# Mutations in an antibody Fv directed at a HAD family hydrolase

The target was a HAD family hydrolase from Pseudomonadota, possibly a single domain of the full protein. The modelled site was largely helical, with contributions from strands and loops, and mixed hydrophobic, polar and charged side chains.

Target sequence: MTIQAVIFDAFGTLMKIQDGSHPYRQLMKIGKAHGRRPRPDDASFLMKSAITLTQAAAHLGITASPEQLSTLETVLADEIAAAEAYPDGLKAVKLLQEQGIRIGVCSNLAFPYRQAVLRCYPTLDAYAFSCDLGVMKPEPAIYSWVCDQLGASPTASWMVGDSQRCDRDGPTAVGIRGFFVDRTCNNGDCPELVTFARKVLATAP

Starting Fv: VH: QVQLVQSGAEVKKPGASVKVSCKASGYTFTDHGMHWVRQAPGQGLEWMGYIYPKYGIIKYNEKFKGKATMTSDTSASTAYMELSSLRSDDTAVYYCARATPRRNFAMDYWGQGTTVTVSS VL: DIVMTQSPSTLSASVGDRVTITCKASQSVIYNVAWYQQKPGKAPKLLISDRGKLQSGVPSRFSGSGSGTEFTLTISSLQPDDFATYFCQQYDISHFTFGQGTKLEIK

Computed backbone of the complex, before any changes:
């Protein structure tokens, strides 16, 4: 079996958000303070919709002043600007690209966070963002879509990310081999992405 | 070789509906997405939405949600776009266009266009 | 939303001229732009995709360049077949926008 493509999760895998501000969590708190009960599908709505934070507030029926919304938009912009690539992520992508392996990203994210991924990793071959596609991990369609964009069969594709459910187990539904990266307690398939990239290269003929 | 053939011109009254077809040949229909783009008389190009039939993925330009409905018939290699509640400002040429593969969503092959005229 | 502003709106030129059409984005674009040619009564034709890649069958006199907010289409030696309207387009999965067009006319 020849590995043709590699798919990375974004946040927690390729890159990190350092700020503890959590602007969407703050938005939900404003809603709760005005009597809005959290809904089970709030998170999936945000991750499947191509809308700003301000537009999301309106769609969710959250009463917030223009000043509150402007503050949250500023917090969000600052969080996005502070997002950084992991050094091992940049190195892993470079190693794989140098060997002709096609690289994709598959990420569940709210629409404004796309900018951080594209800034840190602007040269990838495919970007599967839940907010663009209206589907999210672990729905099989998102994995199959990114493989098609990469021009690779699922069985010739490996995936890595920091969610066992979304990045290791979910891809198996379409024949992608999934790996769990655990940067904190060494309980994953790899401790960082250069180790993963070298495993890919050792398997390729 | 790649060819997108659209249905013929339509003349409609305000309030009616129209369904434009786009039959694809020369490639595997399910391997590509399909865009719909309109061009009002003397105007530029305006993106309406796109459908990727293999996965049931459909994205609309927000302006056209509720106005346009995109569907496909993969056994017939045909994409459809239906416009409802037509108004005179819906008068335009409507194009289907194939999405390029990978991260590039450029439109590499275009149908010939379908003129929809809405007049009382 | 990203607004794509083309200049000039109309350009008069002669066969053999070097022609440049500019497309300016209202904010930095992540991908490069695509360029299309449209003749009267015809569908647009893709000339150039991401990173200045010429489409198959497009003459090498066409080239695209630029990054960030400013992009150019250049025709190095204008031919009679090149008189048409040209559109730039930025694209990501959810937000495709075209420039308003540049009409290239014979002088």
């Amino acid at each position: 079996m020849t590995i043709q493509a590699v798919i990375f999760d974004a946040f927690g895998t390729l890159m990190k958000i350092q700020d503890g501000s959590h602007p969407y969590r703050q938005l939900m708190k404003i809603g709760k303070a005005h009597g809005r009960r959290p809904r089970p599908d709030d998170a999936s709505f945000l991750m499947k919709s191509a809308i700003t934070l301000t537009q999301a507030a309106a769609h969710l029926g959250i009463t917030a002043s223009p000043e509150q919304l402007s503050t949250l938009e500023t917090v969000l912009a600052d969080e996005i600007a502070a997002a950084e690539a992991y050094p091992d992520g940049l190195k892993a992508v470079k190693l794989l690209q140098e060997q002709g392996i096609r690289i994709g990203v598959c990420s569940n994210l709210a629409f404004p966070y796309r900018q951080a991924v594209l800034r840190c990793y602007p040269t990838l071959d495919a970007y599967a963002f839940s907010c663009d596609l209206g589907v999210m991990k672990p729905e099989p369609a998102i994995y199959s879509w990114v493989c098609d964009q990469l021009g690779a069969s699922p069985t010739a594709s490996w995936m890595v990310g920091d969610s066992q459910r979304c990045d290791r187990d979910g891809p198996t539904a379409v024949g992608i081999r999934g790996f769990f990266v655990d940067r904190t307690c060494n309980n994953g398939d790899c401790p960082e992405l250069v180790t993963f990239a070298r495993k890919v290269l050792a398997t390729a003929p | 070789q790649v060819q997108l053939v659209q249905s013929g011109a339509e003349v409609k009254k305000p309030g009616a509906s129209v369904k434009v077809s786009c039959k694809a040949s020369g490639y595997t229909f399910t391997d590509h997405g399909m865009h719909w783009v309109r061009q009002a008389p003397g105007q530029g190009l305006e993106w309406m939405g796109y459908i990727y039939p293999k996965y049931g993925i459909i994205k609309y330009n927000e302006k056209f949600k509720g106005k346009a409905t995109m569907t496909s018939d993969t056994s017939a290699s045909t994409a459809y776009m239906e416009l409802s509640s037509l108004r005179s400002d819906d008068t335009a040429v409507y194009y289907c266009a194939r999405a390029t593969p990978r991260r590039n969503f450029a439109m590499d092959y275009w149908g010939q266009g379908t003129t929809v005229t809405v007049s009382s | 939303d990203i607004v794509m502003t083309q200049s000039p709106s109309t350009l008069s030129a002669s066969v053999g001229d070097r022609v440049t059409i500019t497309c300016k984005a209202s904010q930095s674009v992540i991908y490069n732009v695509a360029w299309y040619q449209q003749k009267p009564g015809k569908a647009p034709k893709l000339l150039i995709s991401d990173r200045g890649k010429l489409q198959s069958g497009v003459p090498s006199r066409f080239s695209g360049s630029g990054s960030g907010t400013e992009f150019t289409l250049t025709i190095s030696s204008l031919q009679p077949d090149d008189f048409a309207t040209y559109f730039c387009q930025q694209y990501d999965i959810s937000h495709f926008t075209f420039g308003q067009g540049t009409k290239l006319e014979i002088k």

All structures were computed, and designs were judged by prediction rather than by measured affinity. Numbering is sequential along each chain, not by an antibody scheme. Antibody residues are marked heavy or light, and all others belong to the target. Each design was made from, and compared with, the best one so far, called the template. The starting Fv could not be placed reliably on the target.

## The light-chain loops and heavy position 105

Assuming the Fv acquired light R51Q, the complex was predicted to be more stable. The new glutamine, in CDR-L2, made no consistent contact with the target, so direct contacts did not explain the gain. This design became the template.

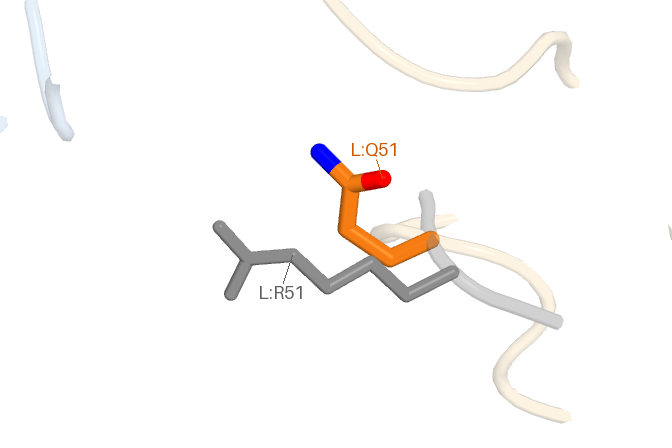
Light R51Q, with the old binder laid onto the new pose, the old side chain in gray and the new in orange; target residues, blue in close-ups, were too distant to be drawn. Here and below, any dashes link polar atoms that lie close in one sampled model; the text goes by what most predictions agree on, which may be fewer bonds.

Following light S94T, the modelled complex was less stable. The serine, in CDR-L3, had rested against target D132 and hydrogen-bonded to it, whereas the threonine design had no reliable placement. Threonine retains a hydroxyl, but its extra methyl group may have disturbed that bond. The serine was kept.

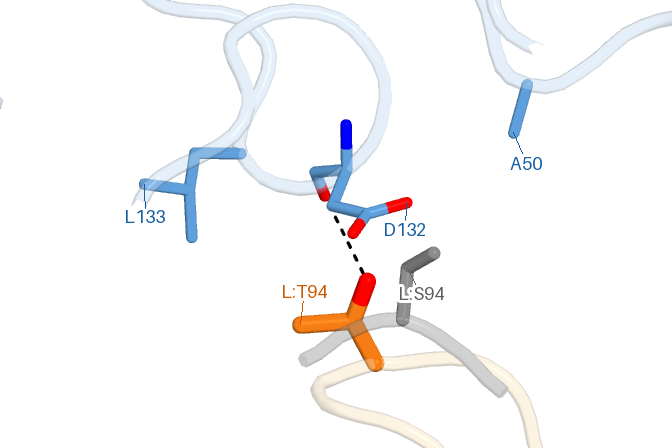
Light S94T with target A50, D132 and L133.

For the light I93Y variant, the predicted strength of binding shrank sharply. The isoleucine, also in CDR-L3, had lain against target D132, L133 and W145. With tyrosine the binding mode became uncertain, perhaps because the ring was too bulky for that space. The mutation was dropped.

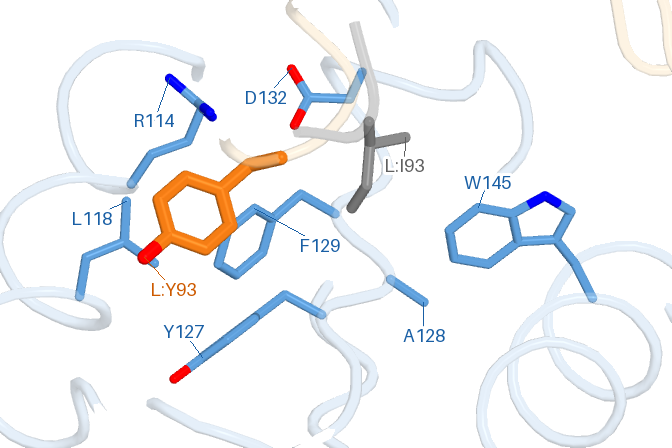
Light I93Y with target residues including Y127, F129, D132 and W145.

One would expect the next design, carrying heavy F105G and light I30L, to bind far more weakly than the template. Heavy F105 in CDR-H3 had contacted target W145, and light I30 in CDR-L1 had contacted target L118. The double mutant could not be positioned with confidence. Glycine removed an aromatic ring and probably loosened its loop, while leucine reshaped a hydrophobic side chain. Their effects could not be separated, and neither was retained.

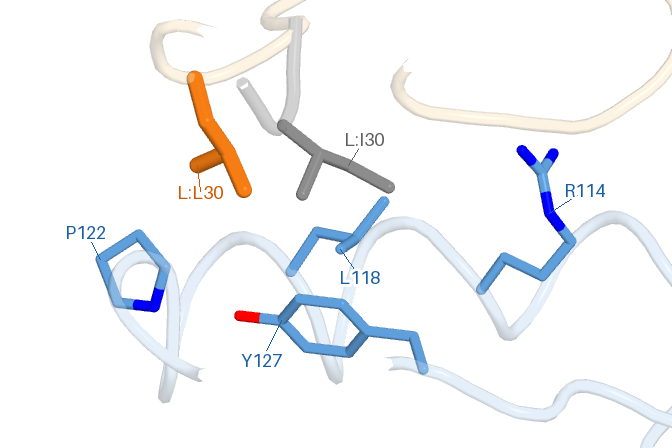
Light I30L with target R114, L118, P122 and Y127.

## Heavy-chain loops along the W145 helix

Predicted affinity for the heavy K54N variant went down steeply. The lysine, in CDR-H2, had formed a salt bridge with target D148, and the mutant had no dependable orientation on the target. Asparagine is shorter and uncharged, so loss of the ion pair was the likely cause. The template kept its lysine.

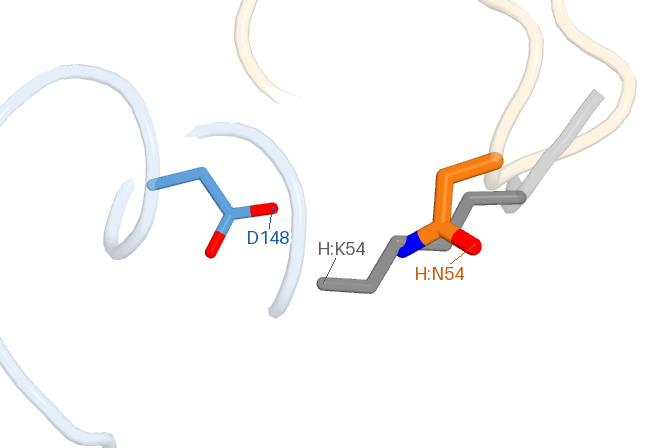
Heavy K54N with target D148.

Set against the template, the heavy Y55Q variant was predicted to bind much more tightly. The CDR-H2 tyrosine had packed against target S144, W145 and D148, with a hydrogen bond to D148. Glutamine lay against A141, S144 and W145 and hydrogen-bonded to both S144 and D148. Its flexible amide, both donor and acceptor, may have suited this partly polar helix face better than a rigid ring.

Elsewhere, heavy R103 gained a backbone-to-backbone hydrogen bond with target D125. Heavy K59 lost its bond to the C131 backbone, light I93 left W145, and light H95 left F111. Heavy Y55Q was carried forward.

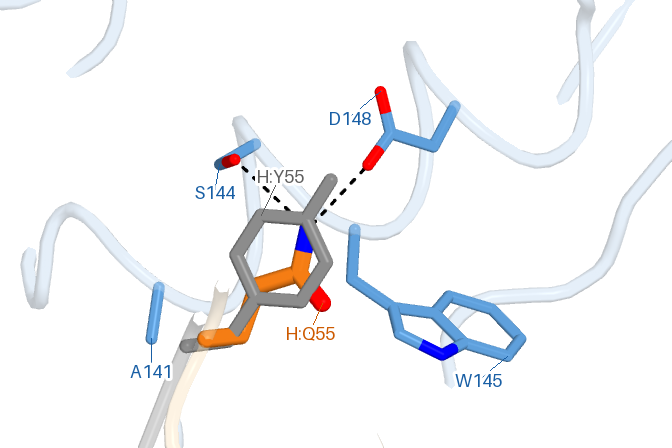
Heavy Y55Q with target A141, S144, W145 and D148.

Once the Fv acquired heavy P101K, the complex was expected to be more stable. The proline, in CDR-H3, had only grazed target Q149, and the lysine only grazed D148 and Q149. Heavy R103 also lost its hydrogen bond to the L124 backbone and its packing against D125. These contacts did not account for the gain, although a positive charge near D148 or a freer loop backbone might have helped. The lysine joined the template.

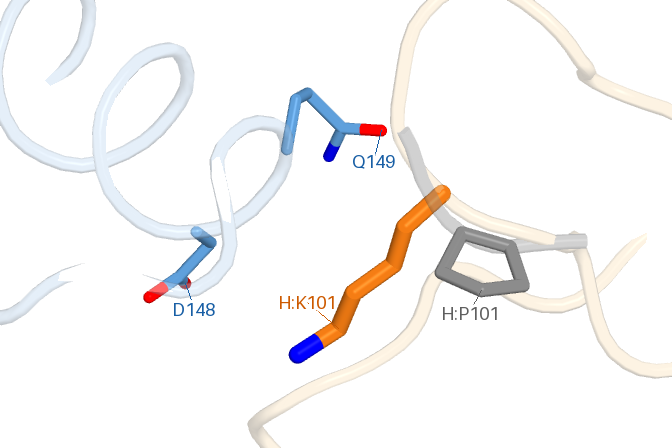
Heavy P101K with target D148 and Q149.

Following heavy Q55Y and heavy K101R together, the computed complex was much less stable. The restored tyrosine contacted target A141, S144, W145 and D148 and kept a hydrogen bond to D148, but its bond to S144 now went to the backbone. The arginine bonded to the D148 backbone, while heavy R103 lost its bond to the P122 backbone. This design alone could not apportion the loss between the mutations, and both were discarded.

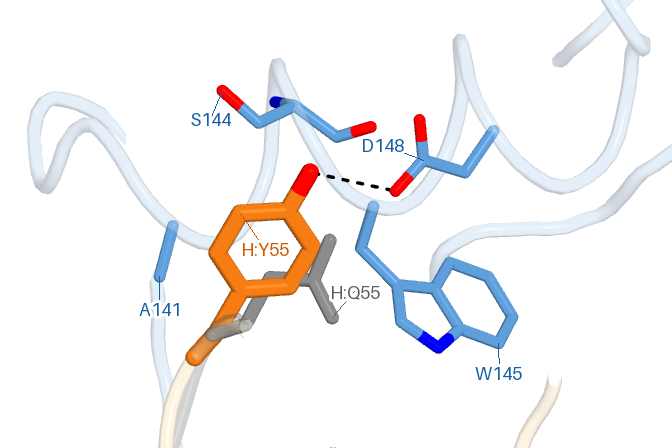
Heavy Q55Y in the double mutant, with target A141, S144, W145 and D148.

## CDR-H3 and CDR-H2 around W145 and L150

For the heavy R102F variant, the modelled strength of binding persisted at about the template's level. The CDR-H3 arginine had sat against target R102, bringing like charges together, and had made a backbone-to-backbone hydrogen bond with Q149. Phenylalanine instead contacted target D125 and L150, and light Y31 gained contact with P122. New packing and relief of repulsion may have been offset by loss of the backbone bond. The template was unchanged.

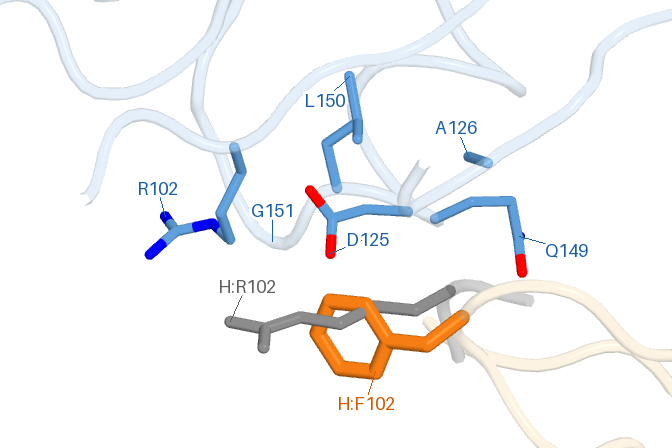
Heavy R102F with target residues including R102, D125, Q149 and L150.

One would expect heavy Q55Y alone to bind far more weakly than the template. Here the tyrosine touched target A141 and S144 but lacked the glutamine's W145 contact and its hydrogen bonds to S144 and D148. Heavy Y50 lost its bond to the D132 backbone, and heavy K54 no longer packed against D148. Heavy R103 regained its bond to the L124 backbone, and heavy D31 no longer lay near the like-charged D148, but neither change compensated. The reversion was thus sufficient for a large predicted loss, and glutamine stayed.

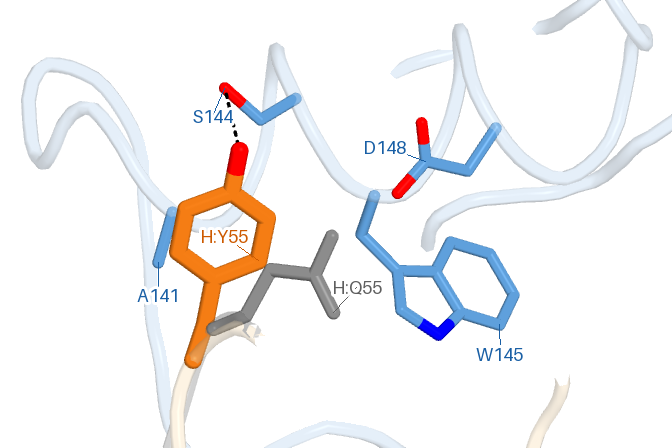
Heavy Q55Y with target A141, S144, W145 and D148.

Predicted affinity for the heavy Y52F variant stayed about the same. Both rings at this CDR-H2 position rested on target W145, suggesting that the hydroxyl contributed little. Heavy F105 gained contact with Q149, while heavy Y50 lost its bond to the D132 backbone. The template retained tyrosine.

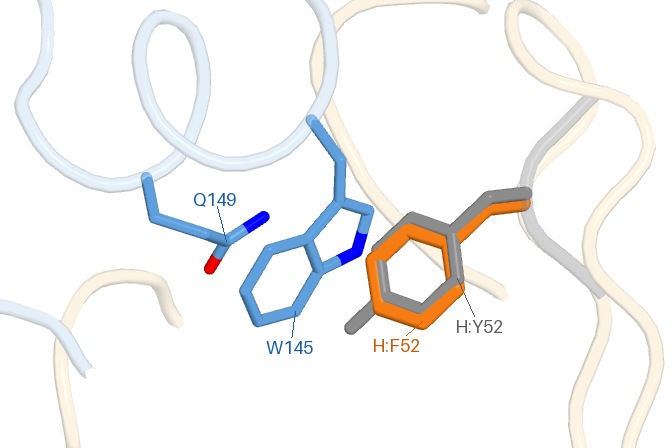
Heavy Y52F with target W145 and Q149.

Compared with the template, the heavy I57V variant was predicted to bind more weakly. The CDR-H2 isoleucine had spanned target L133, V135 and W145, whereas valine reached only L133 and V135. Being one carbon smaller, it probably covered this hydrophobic patch less fully. It was not adopted.

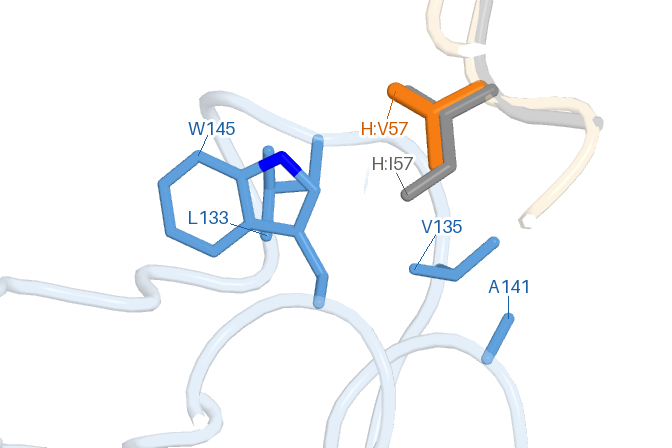
Heavy I57V with target L133, V135, A141 and W145.

Assuming the Fv acquired heavy Y52I, the complex was predicted to be far less stable. Isoleucine still touched target W145, and light I93 regained contact with it. However, heavy R103 lost its bond to the P122 backbone, heavy R102 stopped packing against target R102, and heavy D31 no longer lay near D148. Since phenylalanine had been tolerated, the position appeared to need a flat aromatic ring rather than hydrophobicity alone. Tyrosine again remained.

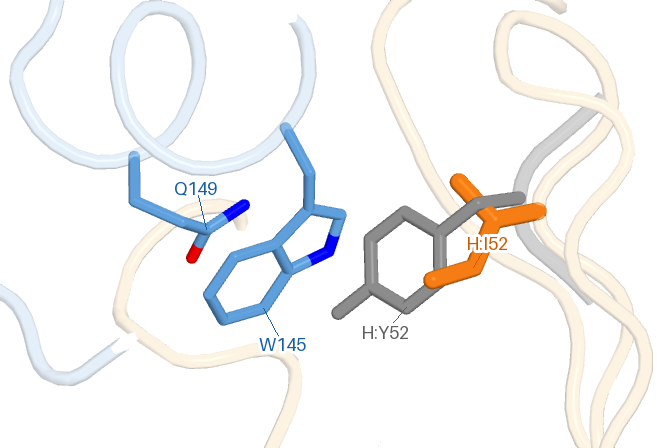
Heavy Y52I with target W145 and Q149.

## The CDR3 loops of both chains

Following heavy R102F and light I93P together, the modelled complex was more stable. Phenylalanine removed the like-charge pairing and packed against target R102, D125 and L150, this time preserving the backbone bond with Q149. Light P93 contacted D132, as the isoleucine had, and heavy K101 gained a hydrogen bond to the D148 backbone. Because heavy R102F alone had made little difference, the proline appeared to contribute, perhaps by stiffening CDR-L3. Whether it needed the phenylalanine was untested. Both mutations were kept.

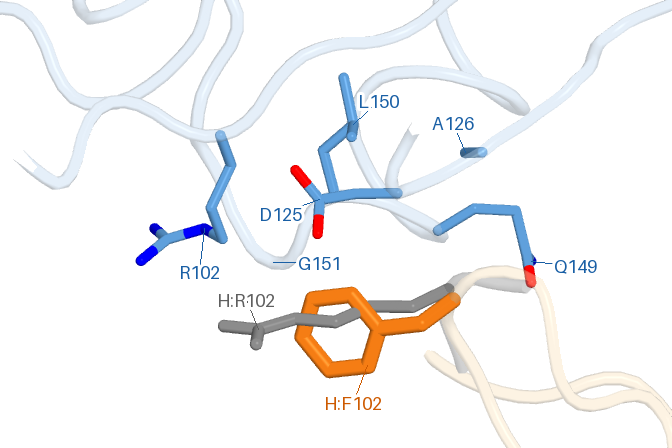
Heavy R102F in the double mutant, with target residues including R102, D125, Q149 and L150.

## The assembled interface

The best design combined light R51Q and I93P with heavy Y55Q, P101K and R102F. It had a confidently modelled interface and was predicted to bind far better than the starting Fv.

Final Fv: VH: QVQLVQSGAEVKKPGASVKVSCKASGYTFTDHGMHWVRQAPGQGLEWMGYIYPKQGIIKYNEKFKGKATMTSDTSASTAYMELSSLRSDDTAVYYCARATKFRNFAMDYWGQGTTVTVSS VL: DIVMTQSPSTLSASVGDRVTITCKASQSVIYNVAWYQQKPGKAPKLLISDQGKLQSGVPSRFSGSGSGTEFTLTISSLQPDDFATYFCQQYDPSHFTFGQGTKLEIK

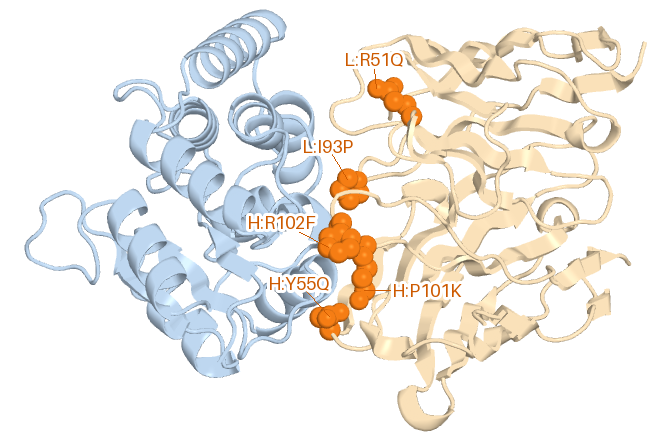
The whole final complex, with the target in pale blue, the Fv in pale orange and side chains that differ from the start as orange spheres.

The predictions favored hydrophobic cover around target W145 and polar partners for S144 and D148. CDR-H2 supplied these through an aromatic ring at heavy 52, isoleucine at heavy 57, lysine at heavy 54 and glutamine at heavy 55, with heavy F105 also lying against W145. They also favored lysine at heavy 101, serine at light 94, glutamine at light 51, and proline at light 93 combined with phenylalanine at heavy 102.

Other modelled contacts were not tested individually. Heavy R103 bonded to the backbones of target P122 and D125, light I30 and light Y31 covered L118, and light D92 formed a salt bridge with R114.

The predictions disfavored tyrosine at heavy 55 or light 93, isoleucine at heavy 52, asparagine at heavy 54, and the pairing of heavy F105G with light I30L. Even the conservative mutations heavy I57V and light S94T carried a predicted cost.